User: The target is the bacterial transcriptional regulator MraZ.

Target sequence: MFIGRYEASVDPKGRVHLPAKIRDVLMKNFSPPLILTISDRCLSGYPAEQWLKKYEEIEASEYTPSKGDLLRAITENAAECPLKNGRILIPAWLREYAEIGRDVVIVGRIKKIEIWSVERHRRIEAAYDPEKLSKRLRELGF

Starting binder: SIEGSNETPYQRRQFIRILEHFIEDNRGNEKMARKRRAAERKLAALRSGEAKYGDIDFLFSLFL

Co-folded model of the target and the binder:
């Protein structure tokens, strides 16, 4: 499972070293490549098998007019990012979307990762109230 | 116009259209009422500018 919070640097070409624990989980429990896609204010990175499973589940569902448009959006807004020498290349258009500069925060989300600009992640952390979260988790049975 | 905006007119239209169709496809469907209302809220946020772009994870949540 992908768990934890890690800081990493992006080189001038857009490459980032995946944290060792993230690489280990990807290689041991899933498989490369990562599929990067747009999410709310960040990028999501799915192991290819997990991304394909979601795509196929939608594809197998009952037809609706919105299904075709959805399937196109899923593929058009994704990038295949192979792991090479411990690094992935984040395409420029995804870095522009997520406002990624030199520094990122990589966050485990069990079956995927998130990639945040440090600036955006700091704004989320600064707005965060631990007491509110603890109350919310208790309400959800945690 | 605002130069350097992160918004993409094509992508914005794409997500709006998907949400509009999802809402229409599920009009009157009580099983999908929570998801339909979530889509309505997301659509309103996109139109008002409170949300930047569509969110592929959100779309997964509607259709899965």
């Amino acid at each position: 499972m992908f768990i934890g919070r890690y800081e990493a640097s992006v080189d001038p070409k857009g490459r980032v070293h995946l944290p060792a624990k993230i690489r280990d989980v990807l290689m041991k429990n899933f498989s490369p490549p990562l599929i990067l896609t747009i999410s709310d204010r960040c990028l999501s990175g799915y192991p290819a098998e997990q991304w394909l499973k979601k795509y196929e589940e939608i594809e197998a569902s009952e037809y609706t007019p919105s299904k075709g448009d959805l399937l196109r959006a899923i593929t058009e807004n994704a990038a295949e990012c192979p792991l090479k020498n411990g690094r992935i290349l984040i395409p420029a258009w995804l870095r522009e979307y997520a406002e990624i500069g030199r520094d990122v925060v990589i966050v485990g989300r069990i079956k995927k990762i998130e990639i945040w600009s440090v600036e955006r992640h700091r704004r989320i952390e600064a707005a965060y109230d631990p007491e509110k979260l603890s109350k919310r988790l208790r309400e959800l049975g945690f | 116009s605002i130069e350097g905006s992160n918004e993409t007119p094509y992508q914005r239209r794409q997500f709006i259209r998907i949400l509009e169709h999802f809402i229409e496809d599920n009009r009157g469907n009580e099983k999908m009422a929570r998801k339909r209302r979530a889509a309505e809220r997301k659509l309103a946020a996109l139109r008002s500018g409170e949300a930047k772009y569509g969110d592929i994870d959100f779309l997964f949540s509607l259709f899965l």

Model: All structures and outcomes here are model predictions, and none has been tested in an experiment.

User: What happens with glycine 54 to methionine and aspartate 55 to tyrosine in the binder? Gly54 grazes target Ile38, while Asp55 rests on Ser39 and Asp40, hydrogen-bonding to the latter's backbone.

Model: This mutant is predicted to bind more weakly than the start. Met54 gains nothing, and Tyr55 reaches target Ile38 but loses the hydrogen bond, which may outweigh removing a negative charge beside Asp40.

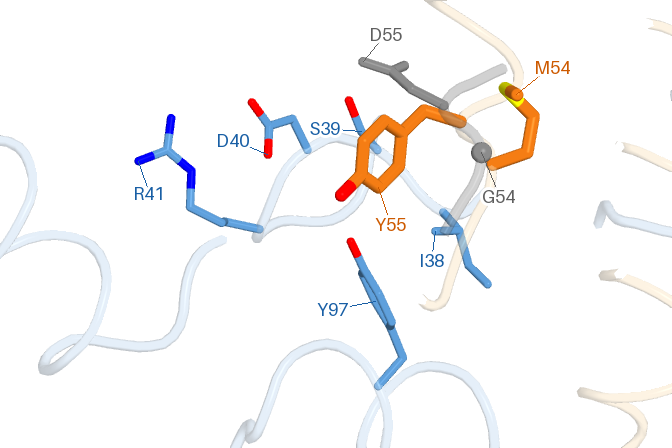
Glycine 54 to methionine and aspartate 55 to tyrosine near target Ile38, Ser39 and Asp40, with old side chains gray, new ones orange and target residues blue. Only one of the repeated predictions is pictured each time, with dashes for its possible hydrogen bonds; the text counts only contacts that most of the models share.

User: What about isoleucine 18 to valine with phenylalanine 60 to tryptophan? Ile18 touches target Asp69 and Leu70; Phe60 sits against Tyr46, Lys54, Ile58 and Ile74.

Model: The pair is predicted to bind more tightly and becomes the running best. Val18 keeps the same partners, while Trp60 trades target Tyr46 for Tyr55. The larger ring may fill this mostly hydrophobic pocket better, though neither substitution is tried alone.

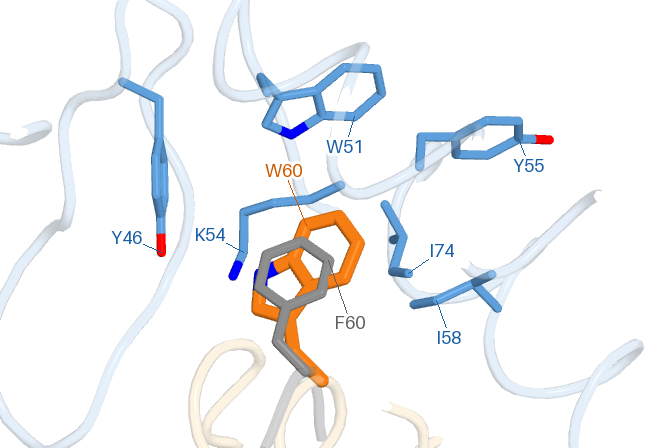
Phenylalanine 60 to tryptophan among target Tyr46, Lys54, Tyr55, Ile58 and Ile74.

User: And glutamine 14 to tryptophan with phenylalanine 63 to tyrosine? Gln14 touches target Ala73 and hydrogen-bonds to Glu76 and Asn77; Phe63 lies against Ile58, Ser66, Lys67 and Leu70.

Model: The mutant is predicted to bind much more weakly than the running best. Trp14 rests on target Arg72 without glutamine's hydrogen bonds, a likely cost even though Tyr63 adds bonds to Ser66 and the Lys67 backbone.

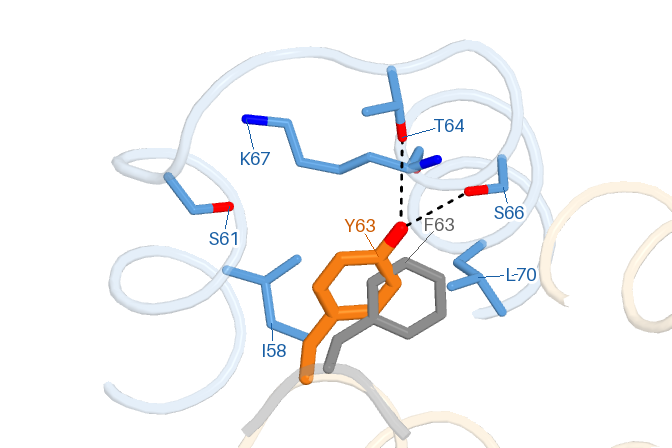
Phenylalanine 63 to tyrosine beside target Ile58, Ser66, Lys67 and Leu70.

User: Consider valine 18 to threonine, aspartate 55 to glutamate and isoleucine 56 to leucine. Val18 touches target Asp69 and Leu70, and Asp55 bonds to Asp40's backbone. Ile56 pairs backbones with Ile38 and also contacts Ala73, Ile74 and Asn77.

Model: Much weaker binding is predicted. Thr18 loses target Leu70, Glu55 loses the hydrogen bond, and Leu56 keeps only packing against Ile38. Isoleucine's branching near the backbone may suit both the pairing and the surrounding pocket.

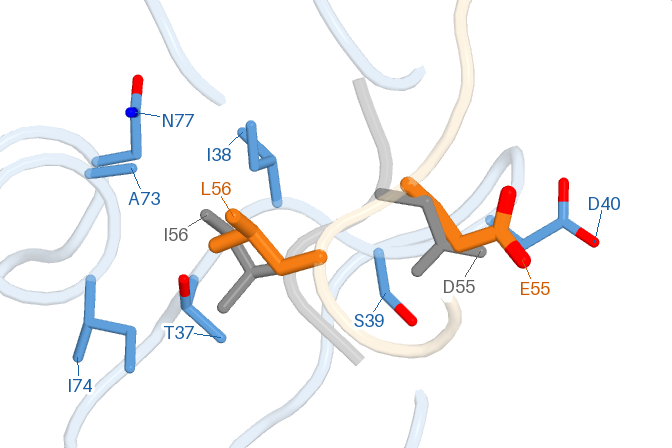
Isoleucine 56 to leucine and aspartate 55 to glutamate near target Ile38, Asp40, Ile74 and Asn77.

User: How about glutamine 11 to asparagine and aspartate 55 to threonine? These currently hydrogen-bond to target Asn77 and the Asp40 backbone, respectively.

Model: This mutant, too, is expected to bind far more weakly. Asn11, probably too short, makes no lasting contact, and Thr55 leans on target Ile38 and Ser39 without the bond to Asp40.

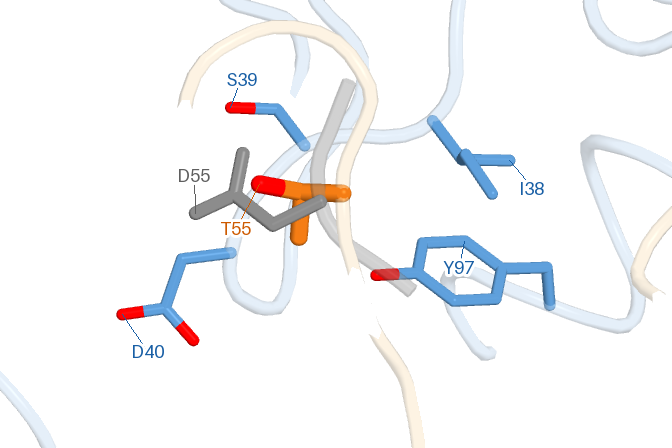
Aspartate 55 to threonine near target Ile38, Ser39 and Asp40.

User: Next is tyrosine 10 to phenylalanine with aspartate 57 to glycine. Tyr10 hydrogen-bonds to target Glu76; Asp57 bonds to Ser39, Ser44 and Tyr46 and forms a salt bridge with Lys112.

Model: The prediction is much weaker binding. Phe10 lacks the bonding hydroxyl, Gly57 abandons the whole polar network, and binder Ile56 loses its backbone pairing. The carboxylate probably helps anchor this stretch.

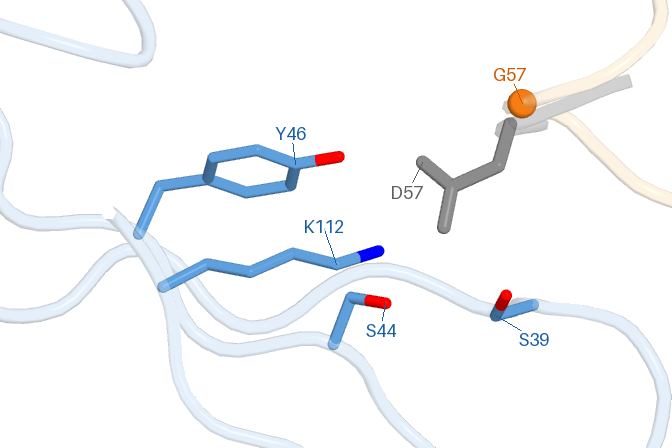
Aspartate 57 to glycine near target Ser39, Ser44, Tyr46 and Lys112.

User: What of phenylalanine 15 to glutamate, glycine 54 to alanine and phenylalanine 63 to isoleucine? Phe15 touches target Ile38, Gly54's backbone bonds to Tyr97, and Phe63 spans Ile58, Ser66, Lys67 and Leu70.

Model: Together they are predicted to bind more weakly. Ala54 keeps its bond, but Glu15 leaves target Ile38, and Ile63 exchanges Ser66 and Lys67 for Leu71. Losing aromatic packing at either position could be responsible.

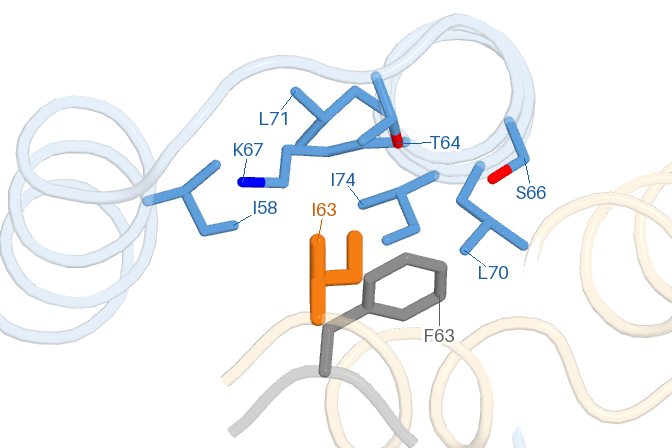
Phenylalanine 63 to isoleucine among target Ile58, Ser66, Lys67, Leu70 and Leu71.

User: Take serine 5 to threonine, valine 18 to isoleucine and aspartate 57 to tyrosine. Ser5 skims target Tyr97, Val18 meets Asp69 and Leu70, and Asp57 holds the network around Lys112.

Model: Predicted binding is far weaker. Thr5 only skims target Arg120, and Ile18 keeps valine's partners. The likelier cause is Tyr57, bulky and uncharged, which loses the network; binder Ile56's backbone pairing goes too.

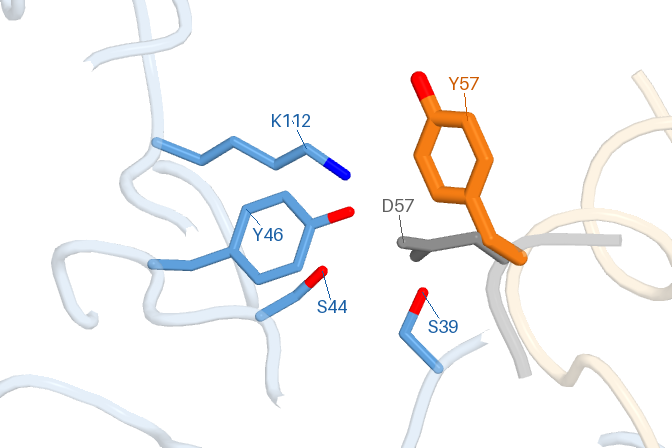
Aspartate 57 to tyrosine near target Ser39, Ser44, Tyr46 and Lys112.

User: And aspartate 55 to glutamate with phenylalanine 63 to alanine? Asp55 bonds to target Asp40's backbone, and Phe63 covers Ile58, Ser66, Lys67 and Leu70.

Model: The mutant is predicted to bind more weakly. Glu55 keeps the unfavorable charge beside target Asp40 without the compensating bond, and little Ala63 reaches only Ile58. Both plausibly contribute.

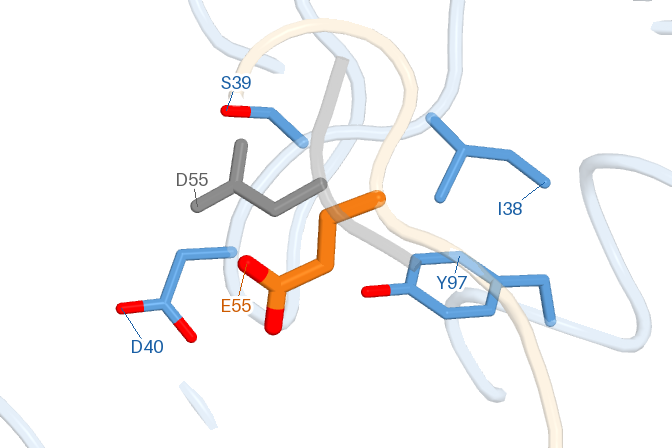
Aspartate 55 to glutamate near target Ser39 and Asp40.

User: What about asparagine 6 to proline, glutamate 7 to methionine and aspartate 25 to glutamate? Asn6 and Glu7 brush the area around target Tyr97, while Asp25 hydrogen-bonds to Thr64 and Ser66.

Model: Tighter binding is predicted, making this the running best. Pro6 settles against target Tyr97, which Met7 only brushes, and the longer Glu25 keeps the hydrogen bonds while packing against Thr64 and Ser66. The added packing may help, but the credit cannot be divided.

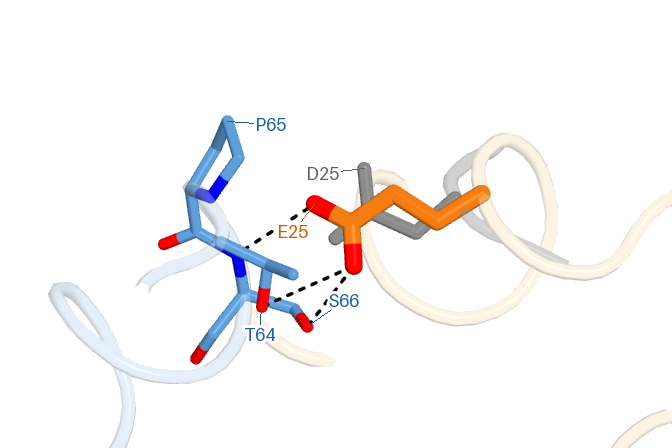
Aspartate 25 to glutamate beside target Thr64, Pro65 and Ser66.

User: How do leucine 59 to lysine and phenylalanine 63 to tryptophan fare? Both original residues touch target Leu70, and Phe63 also meets Ile58, Ser66 and Lys67.

Model: This mutant is predicted to bind much more weakly, and it cannot be placed reliably on the target. Its contacts are therefore unknown, though a charge beside target Leu70 or an oversized ring could disrupt the fit.

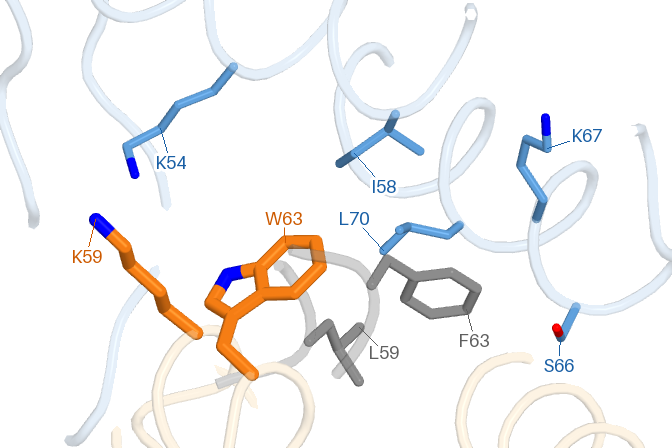
Leucine 59 to lysine and phenylalanine 63 to tryptophan, overlaid on the earlier design's pose near target Ile58, Lys67 and Leu70.

User: Now glycine 54 to serine, isoleucine 56 to serine and phenylalanine 63 to tyrosine? Gly54 bonds to target Tyr97, Ile56 nestles against Ala73, Ile74 and Asn77, and Phe63 lies between Ile58 and Leu70.

Model: These are expected to bind far more weakly. Ser54 keeps its bond, and Tyr63 keeps its packing while bonding to target Ser66. Ser56 still pairs with Ile38's backbone but vacates the pocket, suggesting that pairing alone is insufficient.

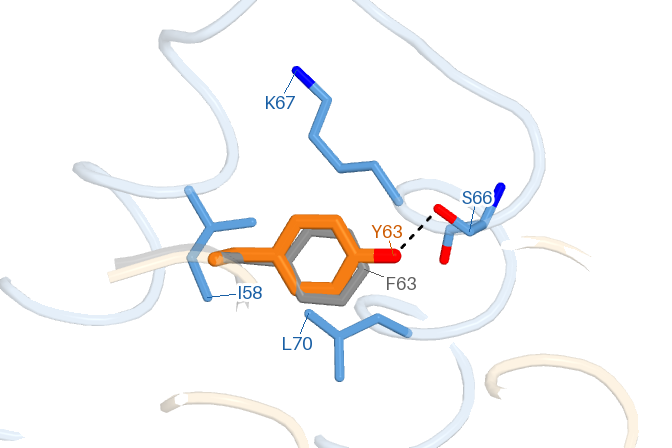
Phenylalanine 63 to tyrosine among target Ile58, Ser66, Lys67 and Leu70.

User: What about phenylalanine 22 to leucine and phenylalanine 63 to methionine? Phe22 hardly reaches target Ser66; Phe63 contacts it along with Ile58, Lys67 and Leu70.

Model: Weaker binding is predicted. Leu22 stays peripheral, Met63 loses target Lys67, and binder Leu64 slips off Lys54. A flexible chain may cover this patch less well than a flat ring.

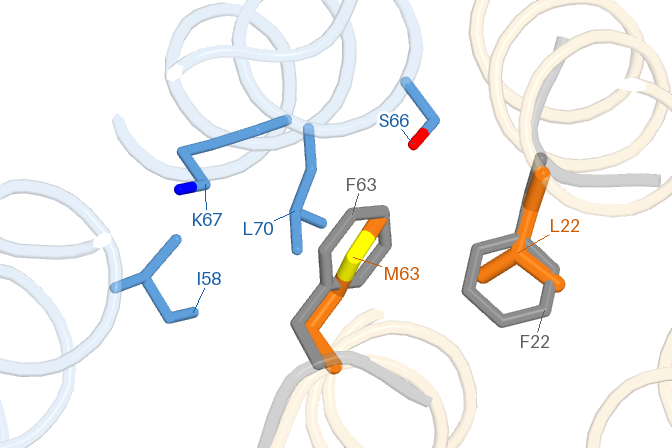
Phenylalanine 63 to methionine and phenylalanine 22 to leucine near target Ile58, Ser66, Lys67 and Leu70.

User: And glutamine 14 to tryptophan with histidine 21 to methionine? Gln14 bonds to target Glu76 and Asn77; His21 bonds to Asp69 and touches Pro65 and Ser66.

Model: The pair is predicted to bind much more weakly. Trp14 rests on target Asp69 and Ala73, and Met21 on Pro65, Ser66 and Asp69, but neither hydrogen-bonds. Bulk seems a poor replacement for polar partners along this helix.

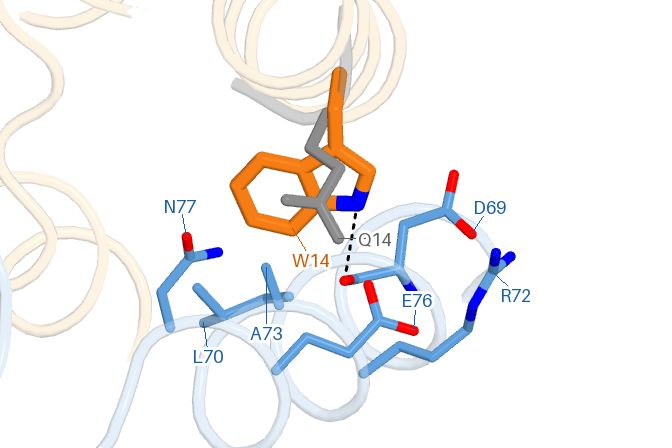
Glutamine 14 to tryptophan near target Asp69, Ala73, Glu76 and Asn77.

User: Consider glutamate 25 to glutamine and aspartate 55 to leucine. Glu25 bonds to target Thr64 and Ser66, including Ser66's backbone; Asp55 now bonds to Ser39, beside Asp40.

Model: The mutant is expected to bind far more weakly. Gln25 keeps the side-chain bonds but loses the backbone one, Leu55 has no stable contact, and binder Ile56 unpairs from target Ile38. Both carboxylates may be useful as hydrogen-bond acceptors.

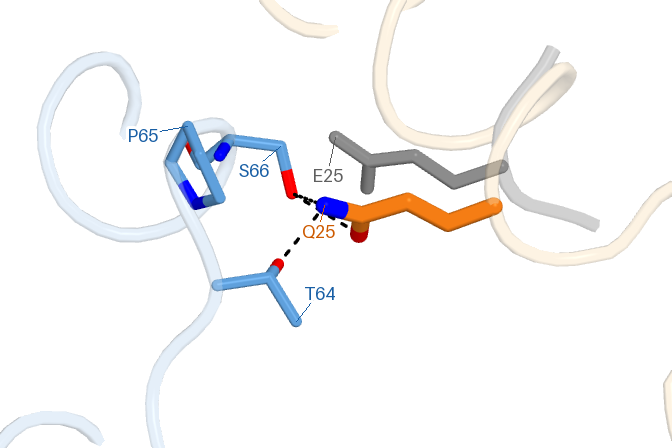
Glutamate 25 to glutamine beside target Thr64, Pro65 and Ser66.

User: What happens with phenylalanine 15 to serine and glycine 54 to tryptophan? Phe15 touches target Ile38, and Gly54's backbone bonds to Tyr97.

Model: They are predicted to bind more weakly. Trp54 gains packing on target Ile38, Ala73, Asn77 and Tyr97, but Ser15 loses contact and binder Tyr53 leaves Tyr97 and Arg120. The new ring may gain its place at its neighbors' expense.

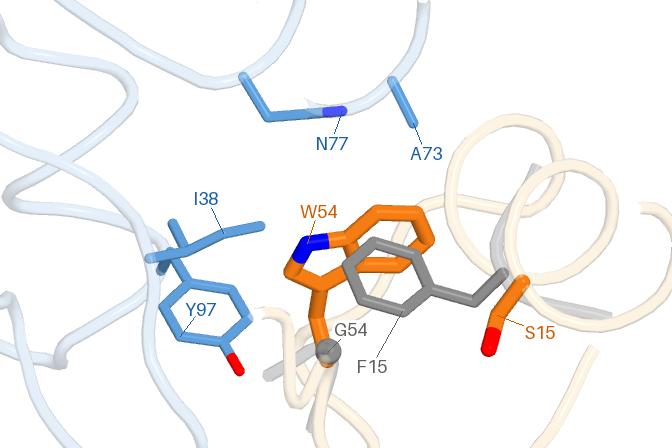
Glycine 54 to tryptophan and phenylalanine 15 to serine near target Ile38, Ala73, Asn77 and Tyr97.

User: How about phenylalanine 22 to threonine, tyrosine 53 to aspartate and leucine 64 to tryptophan? Phe22 grazes target Ser66, Tyr53 lies against Arg41, Tyr97 and Arg120, and Leu64 against Lys54, Glu57 and Ile58.

Model: The prediction is weaker binding. Thr22 remains marginal and Trp64 loses contact. Asp53 bonds to target Arg41's backbone, but gives up aromatic packing and brings negative charge near Asp40, probably a poor trade.

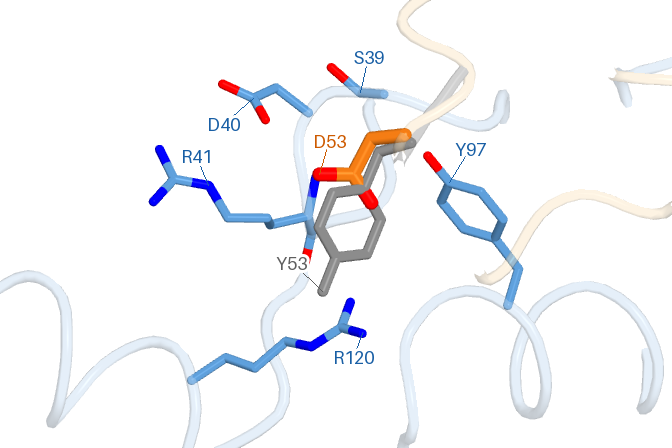
Tyrosine 53 to aspartate near target Asp40, Arg41, Tyr97 and Arg120.

User: And tyrosine 53 to tryptophan with leucine 64 to isoleucine? Again, Tyr53 meets target Arg41, Tyr97 and Arg120, and Leu64 meets Lys54, Glu57 and Ile58.

Model: Predicted binding is essentially unchanged, so the running best stays. Trp53 keeps tyrosine's partners while Ile64 loses contact. Either ring seems to suit position 53, and Leu64 may contribute little, unless the effects cancel.

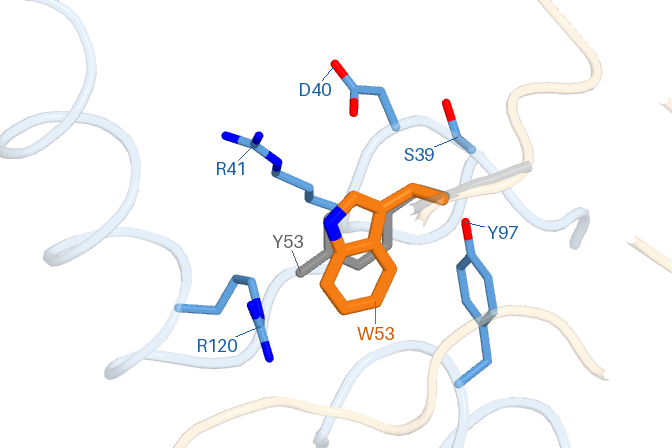
Tyrosine 53 to tryptophan near target Arg41, Tyr97 and Arg120.

User: What of glutamate 25 to aspartate, aspartate 55 to glutamate and aspartate 57 to glycine? Glu25 bonds to target Thr64 and Ser66, Asp55 to Ser39, and Asp57 to Ser39, Ser44, Tyr46 and Lys112.

Model: This mutant is predicted to bind more weakly. Asp25 keeps its bonds with less packing, Glu55 loses its bond, and Gly57 forfeits the network. The contacts do not explain why the drop is smaller than in the earlier Gly57 mutant.

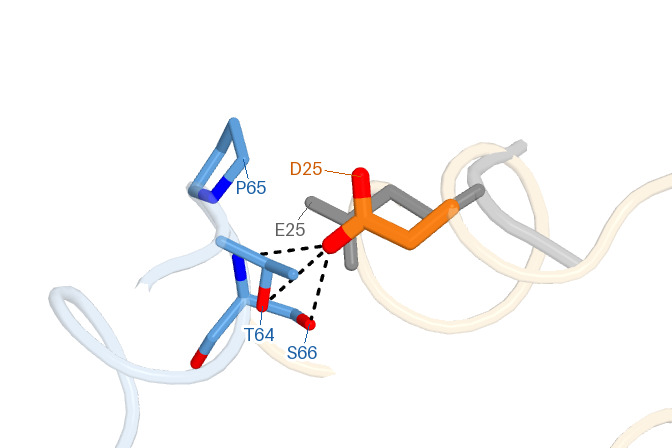
Glutamate 25 to aspartate beside target Thr64, Pro65 and Ser66.

User: Which design is best overall, and what does MraZ want from a binder?

Model: The best carries Pro6, Met7, Val18, Glu25 and Trp60. It is predicted to bind much more tightly than the start, with a confidently modelled interface.

Final binder: SIEGSPMTPYQRRQFIRVLEHFIEENRGNEKMARKRRAAERKLAALRSGEAKYGDIDFLWSLFL

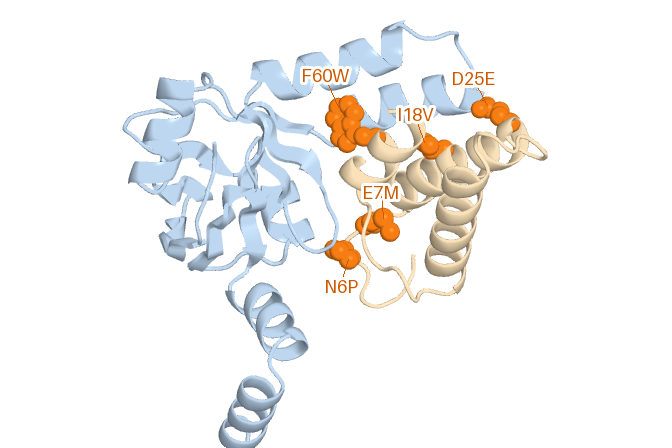
The final complex, with the target pale blue, the binder pale orange and side chains that differ from the start as orange spheres.

Because substitutions come in groups, each position's role is an inference. The predictions favor a hydrophobic center: binder Ile56 against target Ala73 and Ile74, Trp60 by Tyr55 and Ile58, and Val18, Leu59 and Phe63 around Leu70. At the edges, they favor binder Phe15 on target Ile38, and an aromatic residue at 53 and perhaps Pro6 against Tyr97.

They also favor closely matched polar partners: binder Asp57 for target Ser39, Ser44, Tyr46 and Lys112; Tyr10, Gln11 and Gln14 for Glu76 and Asn77; His21 for Asp69; and Glu25 for Thr64 and Ser66. Binder Asp55 appears worth keeping despite the nearby charge of target Asp40.

They argue against trading these hydrogen bonds for bulk, putting polar side chains in the hydrophobic center, enlarging binder Gly54, or disturbing the backbone pairing between binder Ile56 and target Ile38.